# Side-chain swaps in a minibinder against an LTXXQ motif family protein

The target is an LTXXQ motif family protein from Cytophagales, possibly a single domain of it.

Target sequence: MKNIKYLLTFLLAVLSFSVFSQREQKQFDREKYESARVAFITNRLDLKTNQAEKFWPIFNKYNEEKEKMIRNMSAINKESEGDVTEAKAKELIARRFDIQEEILDLEKKFMNDVTSVLSHTQALKLGGVNRDFVRQIYRMNQRGGQRGNN

The starting binder, with 83 residues and three helices: SGYLSSEEKLEALEKAIERHRELIEMAREQGNEALADEIRKEMEEAIEEAFDASDNAYDPGLFLRKLRALTRVLEKFARKVAQ

A model of the two together, with the target as the first chain:
């Protein structure tokens, strides 16, 4: 029973954007996370030095564009909440399909660009790489080293 | 803004991982290694599903739905540990 209050507080904190956006919270150690992710992907793909130099600009640009499309889809979801006119609904339906086509085009372009640097077998391993990275961190069962205790 | 950035999603999942670790430790303090292993297995799956959903540009709302499901699993195990 006592721990249910902590779980509800966690859910509210996660769903409350203001809790995570407050500048007074301990900053998520983004640099440590990104360094670990770079090391993981480099090792998983067995990137050679010359491949890595060309791969990372391509992958970083892809991730940047993907984030933009996630924001655009989220905006459509928000605009779809509440009362929506027939004309607005028609517009939102069309915009959703347009963004879905852009996402697919981005995925195709990324694979074309990255296979100019990587073998196709290396490129296939990119599928689910973020999930695999998190799984590795989770199984290592490590505390957040430099972040202190809570 | 009703969106979680990539950084905010990762932070939320990191907090979920820490809470799950706390529940495992509590089960072990009770001498209940079977419960600790059950928590680890079910929470690992729920956390992985939320991470998969965080990278889905086609359905960005999926992450929030998976995060709610993860919270329900946490609540279930919090009650089991409290028994």
């Amino acid at each position: 029973m006592k721990n249910i209050k902590y779980l509800l507080t966690f859910l509210l904190a996660v769903l409350s954007f203001s809790v995570f956006s407050q500048r007074e919270q301990k900053q998520f150690d983004r640099e440590k996370y990104e360094s670990a992710r770079v090391a993981f992907i480099t090792n998983r793909l067995d990137l050679k030095t010359n491949q890595a130099e060309k791969f990372w600009p391509i992958f970083n640009k892809y991730n940047e564009e993907k984030e933009k499309m996630i924001r655009n889809m989220s905006a459509i979801n928000k605009e779809s909440e509440g009362d929506v006119t027939e004309a607005k609904a028609k517009e939102l339906i069309a915009r959703r399909f347009d963004i879905q086509e852009e996402i697919l085009d981005l995925e195709k372009k990324f694979m074309n660009d990255v296979t100019s640097v990587l073998s196709h077998t290396q490129a296939l391993k990119l599928g689910g790489v973020n999930r695999d990275f998190v799984r590795q961190i989770y199984r290592m069962n490590q505390r957040g080293g430099q972040r202190g205790n809570n | 803004s009703g969106y979680l950035s990539s950084e905010e999603k990762l932070e939320a999942l990191e907090k979920a991982i820490e809470r799950h670790r706390e529940l495992i430790e509590m089960a072990r303090e009770q001498g209940n290694e079977a419960l600790a292993d059950e928590i680890r297995k079910e929470m690992e799956e729920a956390i992985e599903e939320a991470f998969d959903a965080s990278d889905n540009a086609y359905d960005p709302g999926l992450f929030l739905r998976k995060l709610r499901a993860l919270t329900r699993v946490l609540e279930k195990f919090a009650r089991k540990v409290a028994q």

The site is helical. In one part, target V134 and Y138 lie among polar residues such as N130, R131 and R135, facing binder helices 1 and 2. In another, target I70, M73, S74 and I103 meet the binder's loops.

All structures and binding outcomes here are computed predictions, not laboratory measurements. Each variant is made from the baseline, the best design so far, and compared with it. Swaps always refer to binder residues.

1. What does L74F do in helix 3? Prediction: It scores level with the baseline and is not kept. Neither leucine nor phenylalanine holds a lasting contact with the target, which may explain the indifference. The binder shifts, and its G2 gains a backbone hydrogen bond to target S74.

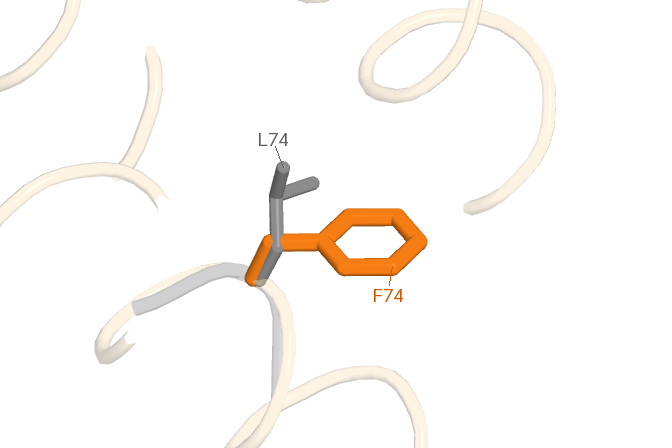
L74F, with the old binder overlaid on the new pose and no target residue near enough to draw; close-ups show old side chains in gray, new ones in orange and target residues in blue. Throughout, dashed lines are the polar contacts of just the one model drawn; a bond that most other predictions lack is treated as absent in the text.

2. How does E14Q/H20N/F51V fare across helices 1 and 2? Prediction: It scores above the baseline and replaces it. Binder F51 rested against target V134, whereas V51 meets target N130, R131 and V134. Binder N20 retains histidine's hydrogen bond and packing with target Y138, and Q14 newly grazes target Y33. The smaller valine may let helix 2 settle more snugly, but credit cannot be divided among the swaps.

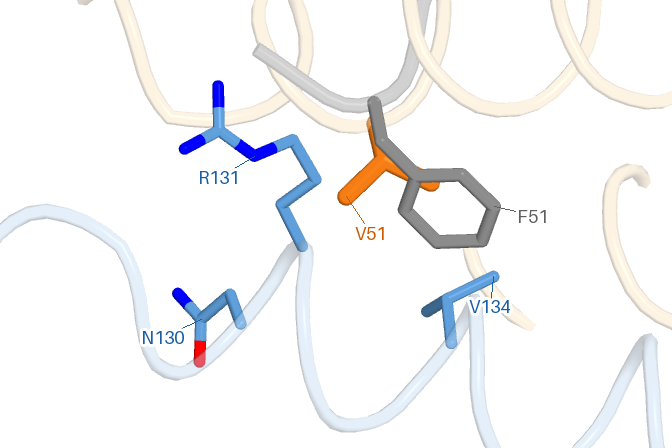
F51V beside target N130, R131 and V134.

3. Does D52E in helix 2 make a difference? Prediction: The score is about the same, so aspartate stays. Both acids form a salt bridge with target R131. The longer glutamate also lies against that arginine, with no evident benefit.

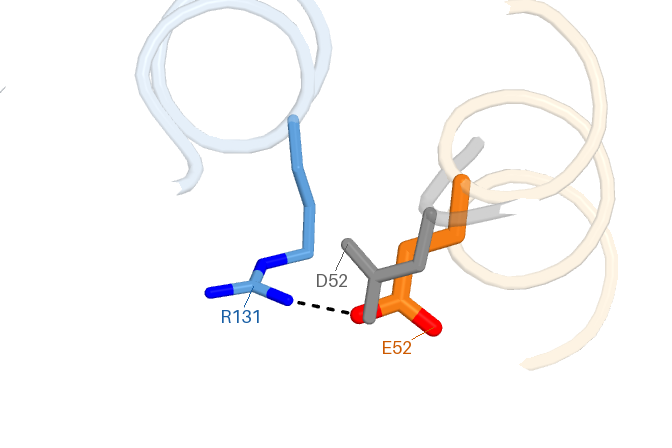
D52E beside target R131.

4. What follows from A57Q, in the loop after helix 2? Prediction: This variant scores below the baseline. Alanine nestles against target I70 and I103. Glutamine keeps both, reaches target K66 and hydrogen-bonds to target E107, but the binder moves, losing hydrogen bonds to target Y138 and a salt bridge to target R139. Fitting a larger polar group into this hydrophobic spot seems to disturb contacts elsewhere.

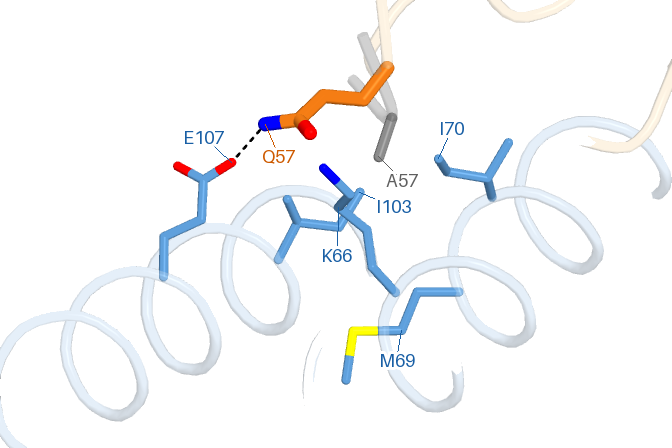
A57Q among target K66, M69, I70, I103 and E107.

5. Where does S1Q/R21T/Y58L land? Prediction: It roughly ties with the baseline, which stands. Binder position 21 trades packing on target N141 for a hydrogen bond to target Q142. In the loop, L58 keeps target Q100 but gives up tyrosine's contact with target I103 and its hydrogen bond to the backbone of target L104. Binder position 1 remains unengaged.

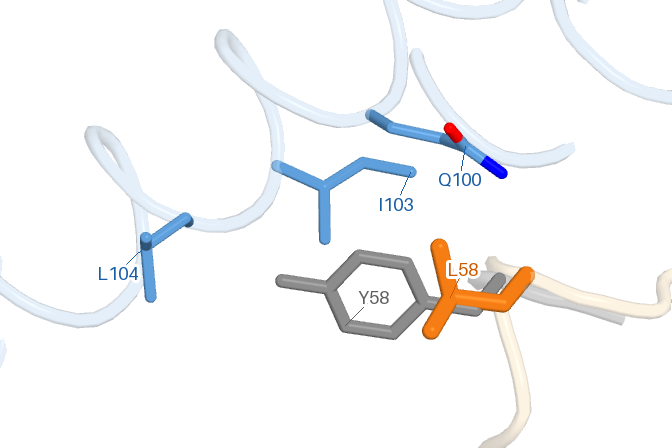
Y58L with target Q100, I103 and L104.

6. What is the effect of M43F in helix 2? Prediction: The score hardly moves, and the swap is set aside. Methionine only brushes target Y138, while phenylalanine packs against it. Binder I47 loses its own contact with that ring, however, so one contact may simply replace another.

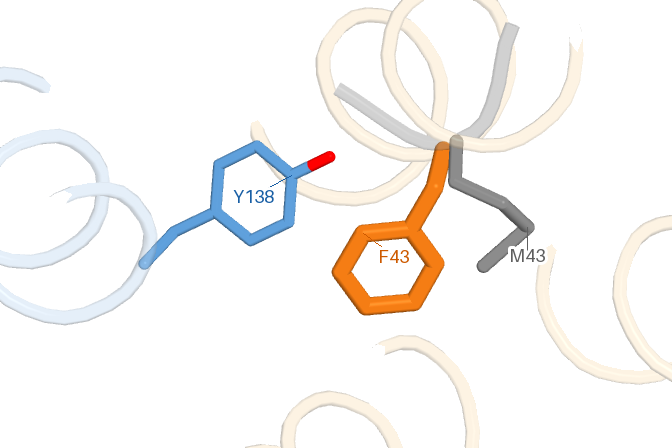
M43F beside target Y138.

7. How does R21Y in helix 1 compare? Prediction: It scores on a par with the baseline and is not adopted. Arginine leans on target N141. Tyrosine packs against target Y138 and N141 and hydrogen-bonds to both N141 and the backbone of target I137. Binder I17 meanwhile parts from target N141, possibly offsetting these gains.

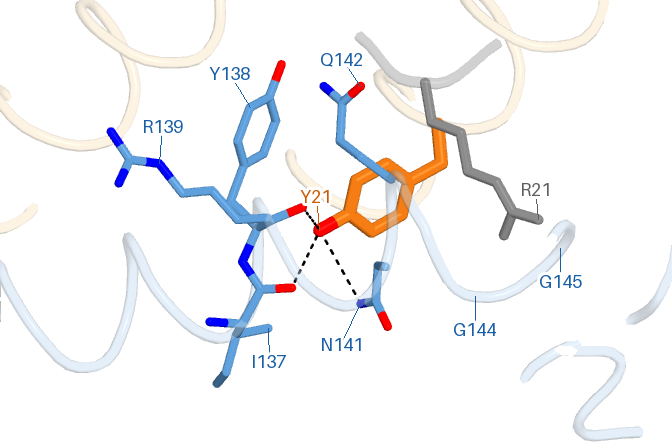
R21Y with target I137, Y138, N141 and their neighbours.

8. What happens with I47L in helix 2? Prediction: Scoring above the baseline, this variant takes its place. Both isomers contact target Y138, but with leucine the pose adjusts: binder M43 settles against target Y138, A57 reaches target K66, and E11 forms a salt bridge with target K26. Leucine branches farther from the backbone and generally suits helices better, so shape is a plausible cause.

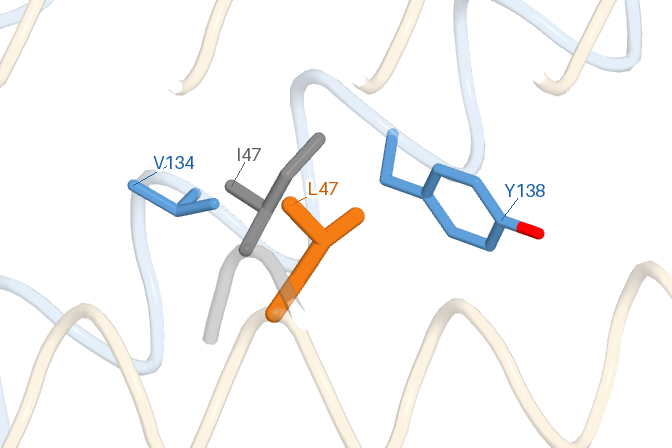
I47L beside target V134 and Y138.

9. What does N20W/R40L/Y58M do? Prediction: It scores far below the baseline. Binder W20 still touches target Y138 but lacks asparagine's hydrogen bond. Binder R40 had a backbone hydrogen bond to target Y138 and packed against it and target Q142, all of which L40 loses. M58 retains tyrosine's partners, target Q100 and I103. The polar losses around Y138 are a possible cause, though no swap is tested alone.

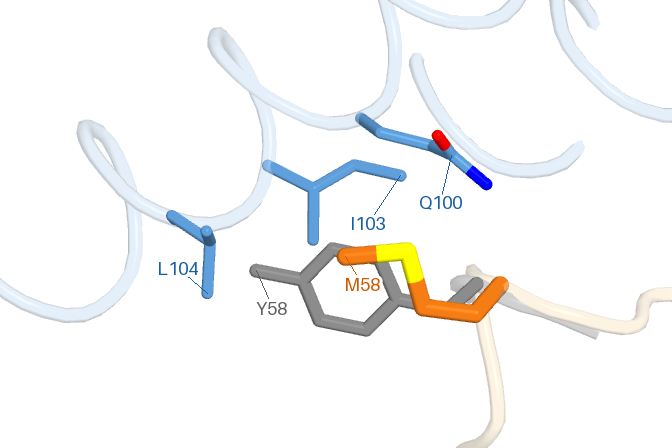
Y58M with target Q100, I103 and L104.

10. How does E11P/D52L/D55F fare? Prediction: The score falls far below the baseline's. Binder positions 11 and 52 lose salt bridges to target K26 and R131, respectively. F55 keeps the backbone hydrogen bond to target K66 but loses aspartate's bond to target N130. Removing three acids probably suits this basic surface poorly, and proline may also distort helix 1.

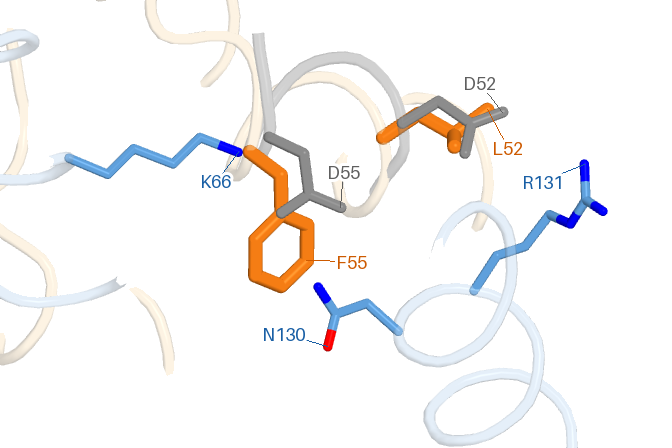
D55F and D52L near target K66, N130 and R131.

11. Does L67A/R68A/R72K in helix 3 matter? Prediction: It scores below the baseline. None of the original residues holds the target steadily, nor does either alanine. Binder K72 comes near the like charge of target K2, and the salt bridge to target K26 disappears as the pose moves. Repulsion or looser packing within the binder could contribute, but the contacts do not settle it.

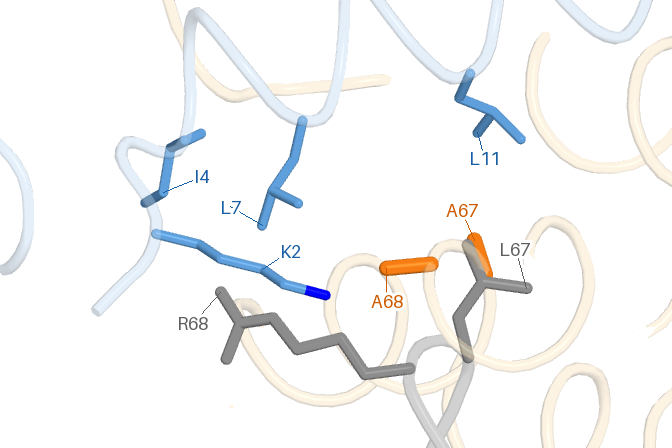
L67A and R68A with target K2, I4, L7 and L11.

12. Where does Y3G/I39M/L47W land? Prediction: It scores far below the baseline. Binder Y3 lay across target I70, R71 and S74 and hydrogen-bonded to target E67, whereas glycine merely skims S74. W47 spreads over target V134, R135 and Y138, while binder N20 and R40 stop packing on Y138 and position 39 loses its faint contact there. Both the missing tyrosine and crowding by tryptophan may be responsible.

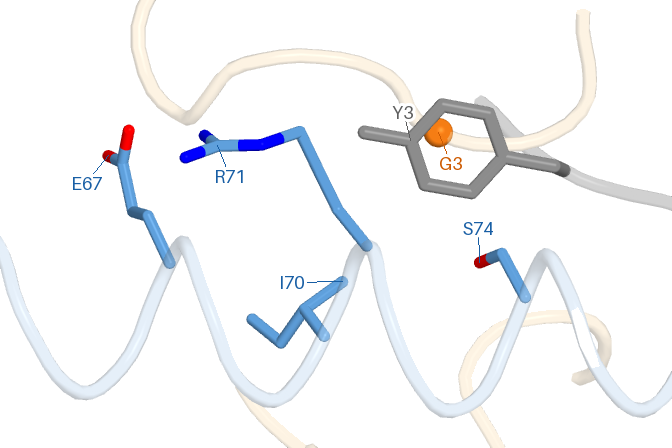
Y3G with target E67, I70, R71 and S74.

13. What comes of R68K in helix 3? Prediction: The score is essentially unchanged, and arginine stays. The swap preserves the positive charge, and neither side chain engages the target consistently. A shift lets binder S1 hydrogen-bond to target E81, to no clear advantage.

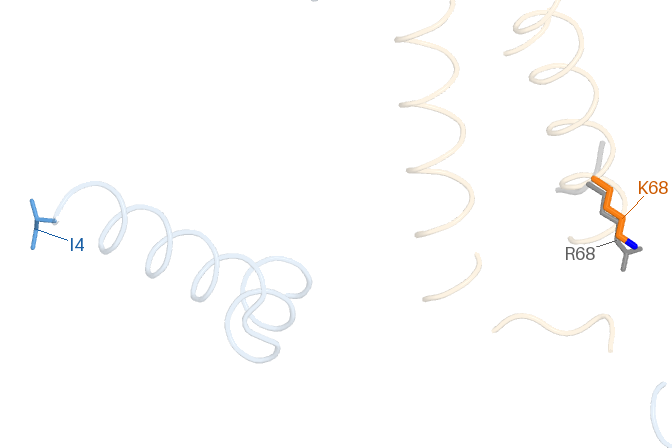
R68K near target I4.

14. How does E11Q/E44Q/T71E compare? Prediction: This combination scores below the baseline. Binder Q44 still rests on target Y138 but cannot make glutamate's salt bridges to target R135 and R139. Q11 reduces the bridge with target K26 to a glancing touch, and binder position 71 is unengaged either way. Lost charge pairing is the likely explanation, although each swap's share is unknown.

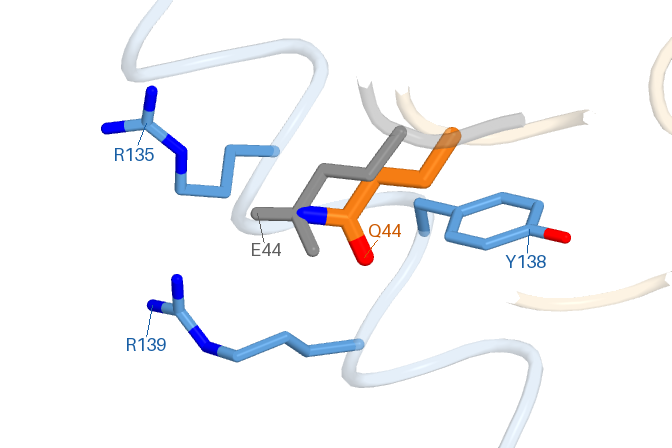
E44Q beside target R135, Y138 and R139.

15. What is the effect of Y3A/D52Y/L67G? Prediction: The variant scores far below the baseline. Binder A3 only grazes target I70 and S74, where tyrosine made broad contact, and Y52 forfeits the salt bridge to target R131. G67 brushes target F10 and may loosen helix 3, since glycine favors helices poorly. The binder shifts and picks up contacts near the target's N-terminus, which apparently do not compensate.

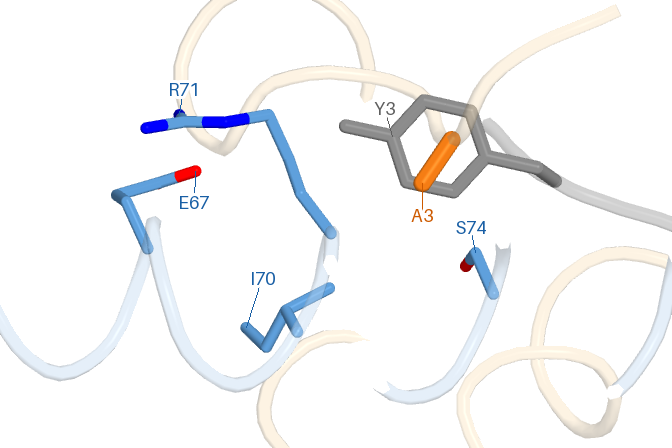
Y3A with target E67, I70, R71 and S74.

16. What happens with E7D/R65E/R68E? Prediction: It scores about even with the baseline and is not carried forward. Binder position 7 exchanges packing on target K26 for a salt bridge to target R30, while binder E11 loses its bridge to K26, perhaps an even trade. The charge reversals in helix 3 add only a light touch between E68 and target L11.

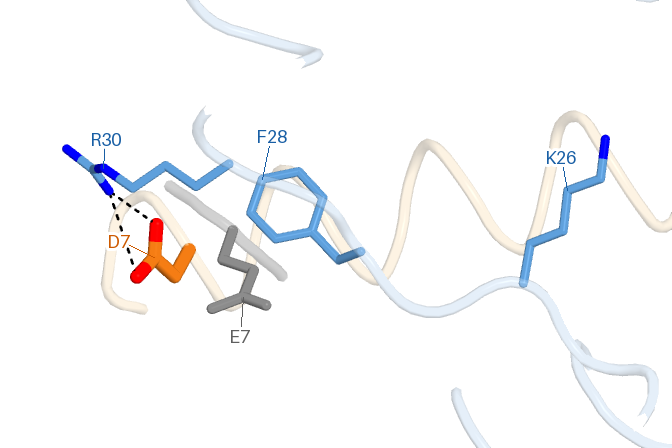
E7D near target K26, F28 and R30.

17. What does L47V do in helix 2? Prediction: Valine scores below the baseline's leucine. It loses the packing on target Y138 and scarcely reaches target V134. Binder R40 also stops packing on Y138, and A57 leaves target K66. Valine appears too short to span the gap that leucine and isoleucine both cross.

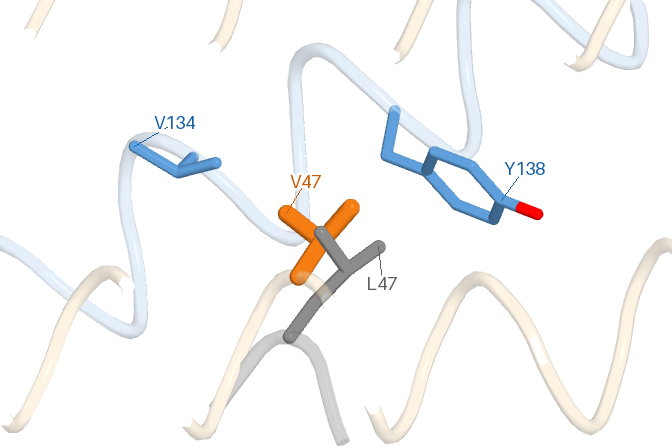
L47V beside target V134 and Y138.

18. How does M43F fare on the present baseline? Prediction: It scores above the baseline and is kept. Methionine and phenylalanine both lie against target Y138, but the pose changes. Binder L10 and L13 now meet target F133 and V134, respectively, and E44 hydrogen-bonds to target Y138. These gains seem to outweigh losing the hydrogen bonds of binder Y3 and N20 and the salt bridge to target K26. The same swap was neutral in variant 6, whose background differs only in having I47, so its benefit appears to depend on L47, one helical turn away.

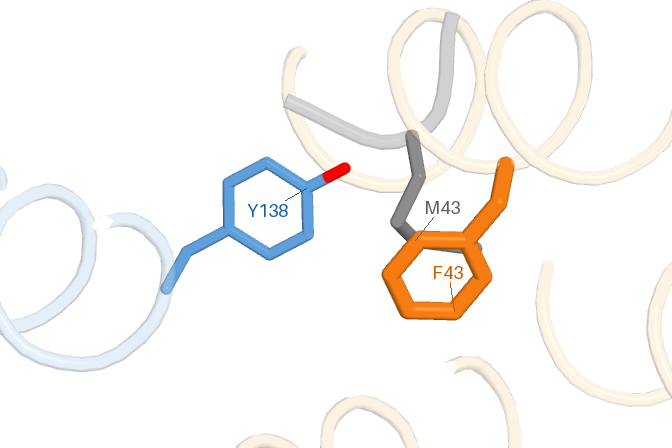
M43F next to target Y138.

19. Does E25A in helix 1 change anything? Prediction: It scores level with the baseline, which is retained. Neither glutamate nor alanine has a stable partner on the target, suggesting that this charge matters little to the interface.

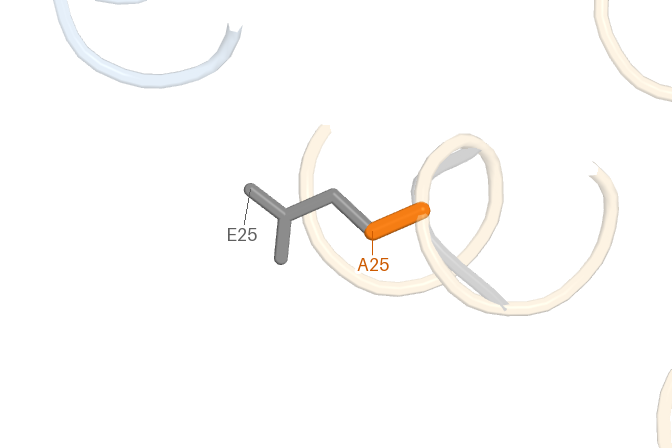
E25A, with the old binder overlaid on the new pose and no target residue near enough to draw.

The best design overall is variant 18, which carries E14Q/H20N/M43F/I47L/F51V. It scores far above the start, and its interface is predicted with confidence.

Final sequence: SGYLSSEEKLEALQKAIERNRELIEMAREQGNEALADEIRKEFEEALEEAVDASDNAYDPGLFLRKLRALTRVLEKFARKVAQ

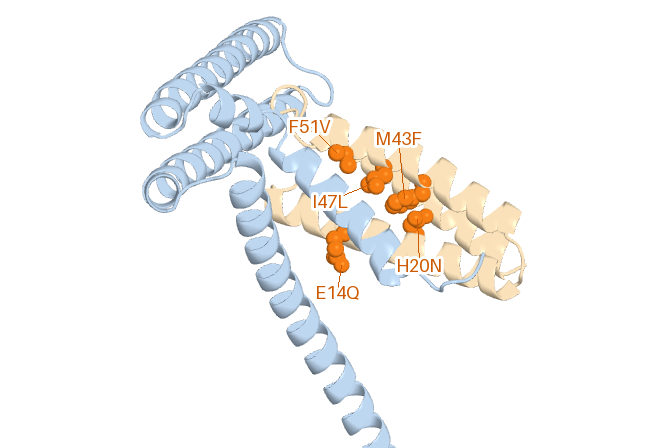
The final complex, with the target in pale blue, the binder in pale orange and side chains that differ from the start as orange spheres.

The predictions favor a closely fitted hydrophobic cluster around target Y138, made of binder I17, F43 and L47. At position 47, leucine outranks isoleucine and valine. Nearby, binder L10, L13 and V51 cover target F133 and V134, although V51 was never tested alone. Acids suit the surrounding arginines: binder E7 pairs with target R30, E48 and D52 with target R135, and D55 with target R131, while binder E44 hydrogen-bonds to target Y138.

Around target I70 and I103, the models favor a large side chain such as tyrosine at binder position 3 and a small one at 57, with binder Y58 and P60 completing the patch. They argue against glutamine at 57 and valine at 47. On the less certain evidence of combined swaps, they also discourage removing interface acids, trimming binder Y3 or L67, putting proline in helix 1, and placing tryptophan at binder position 20 or 47.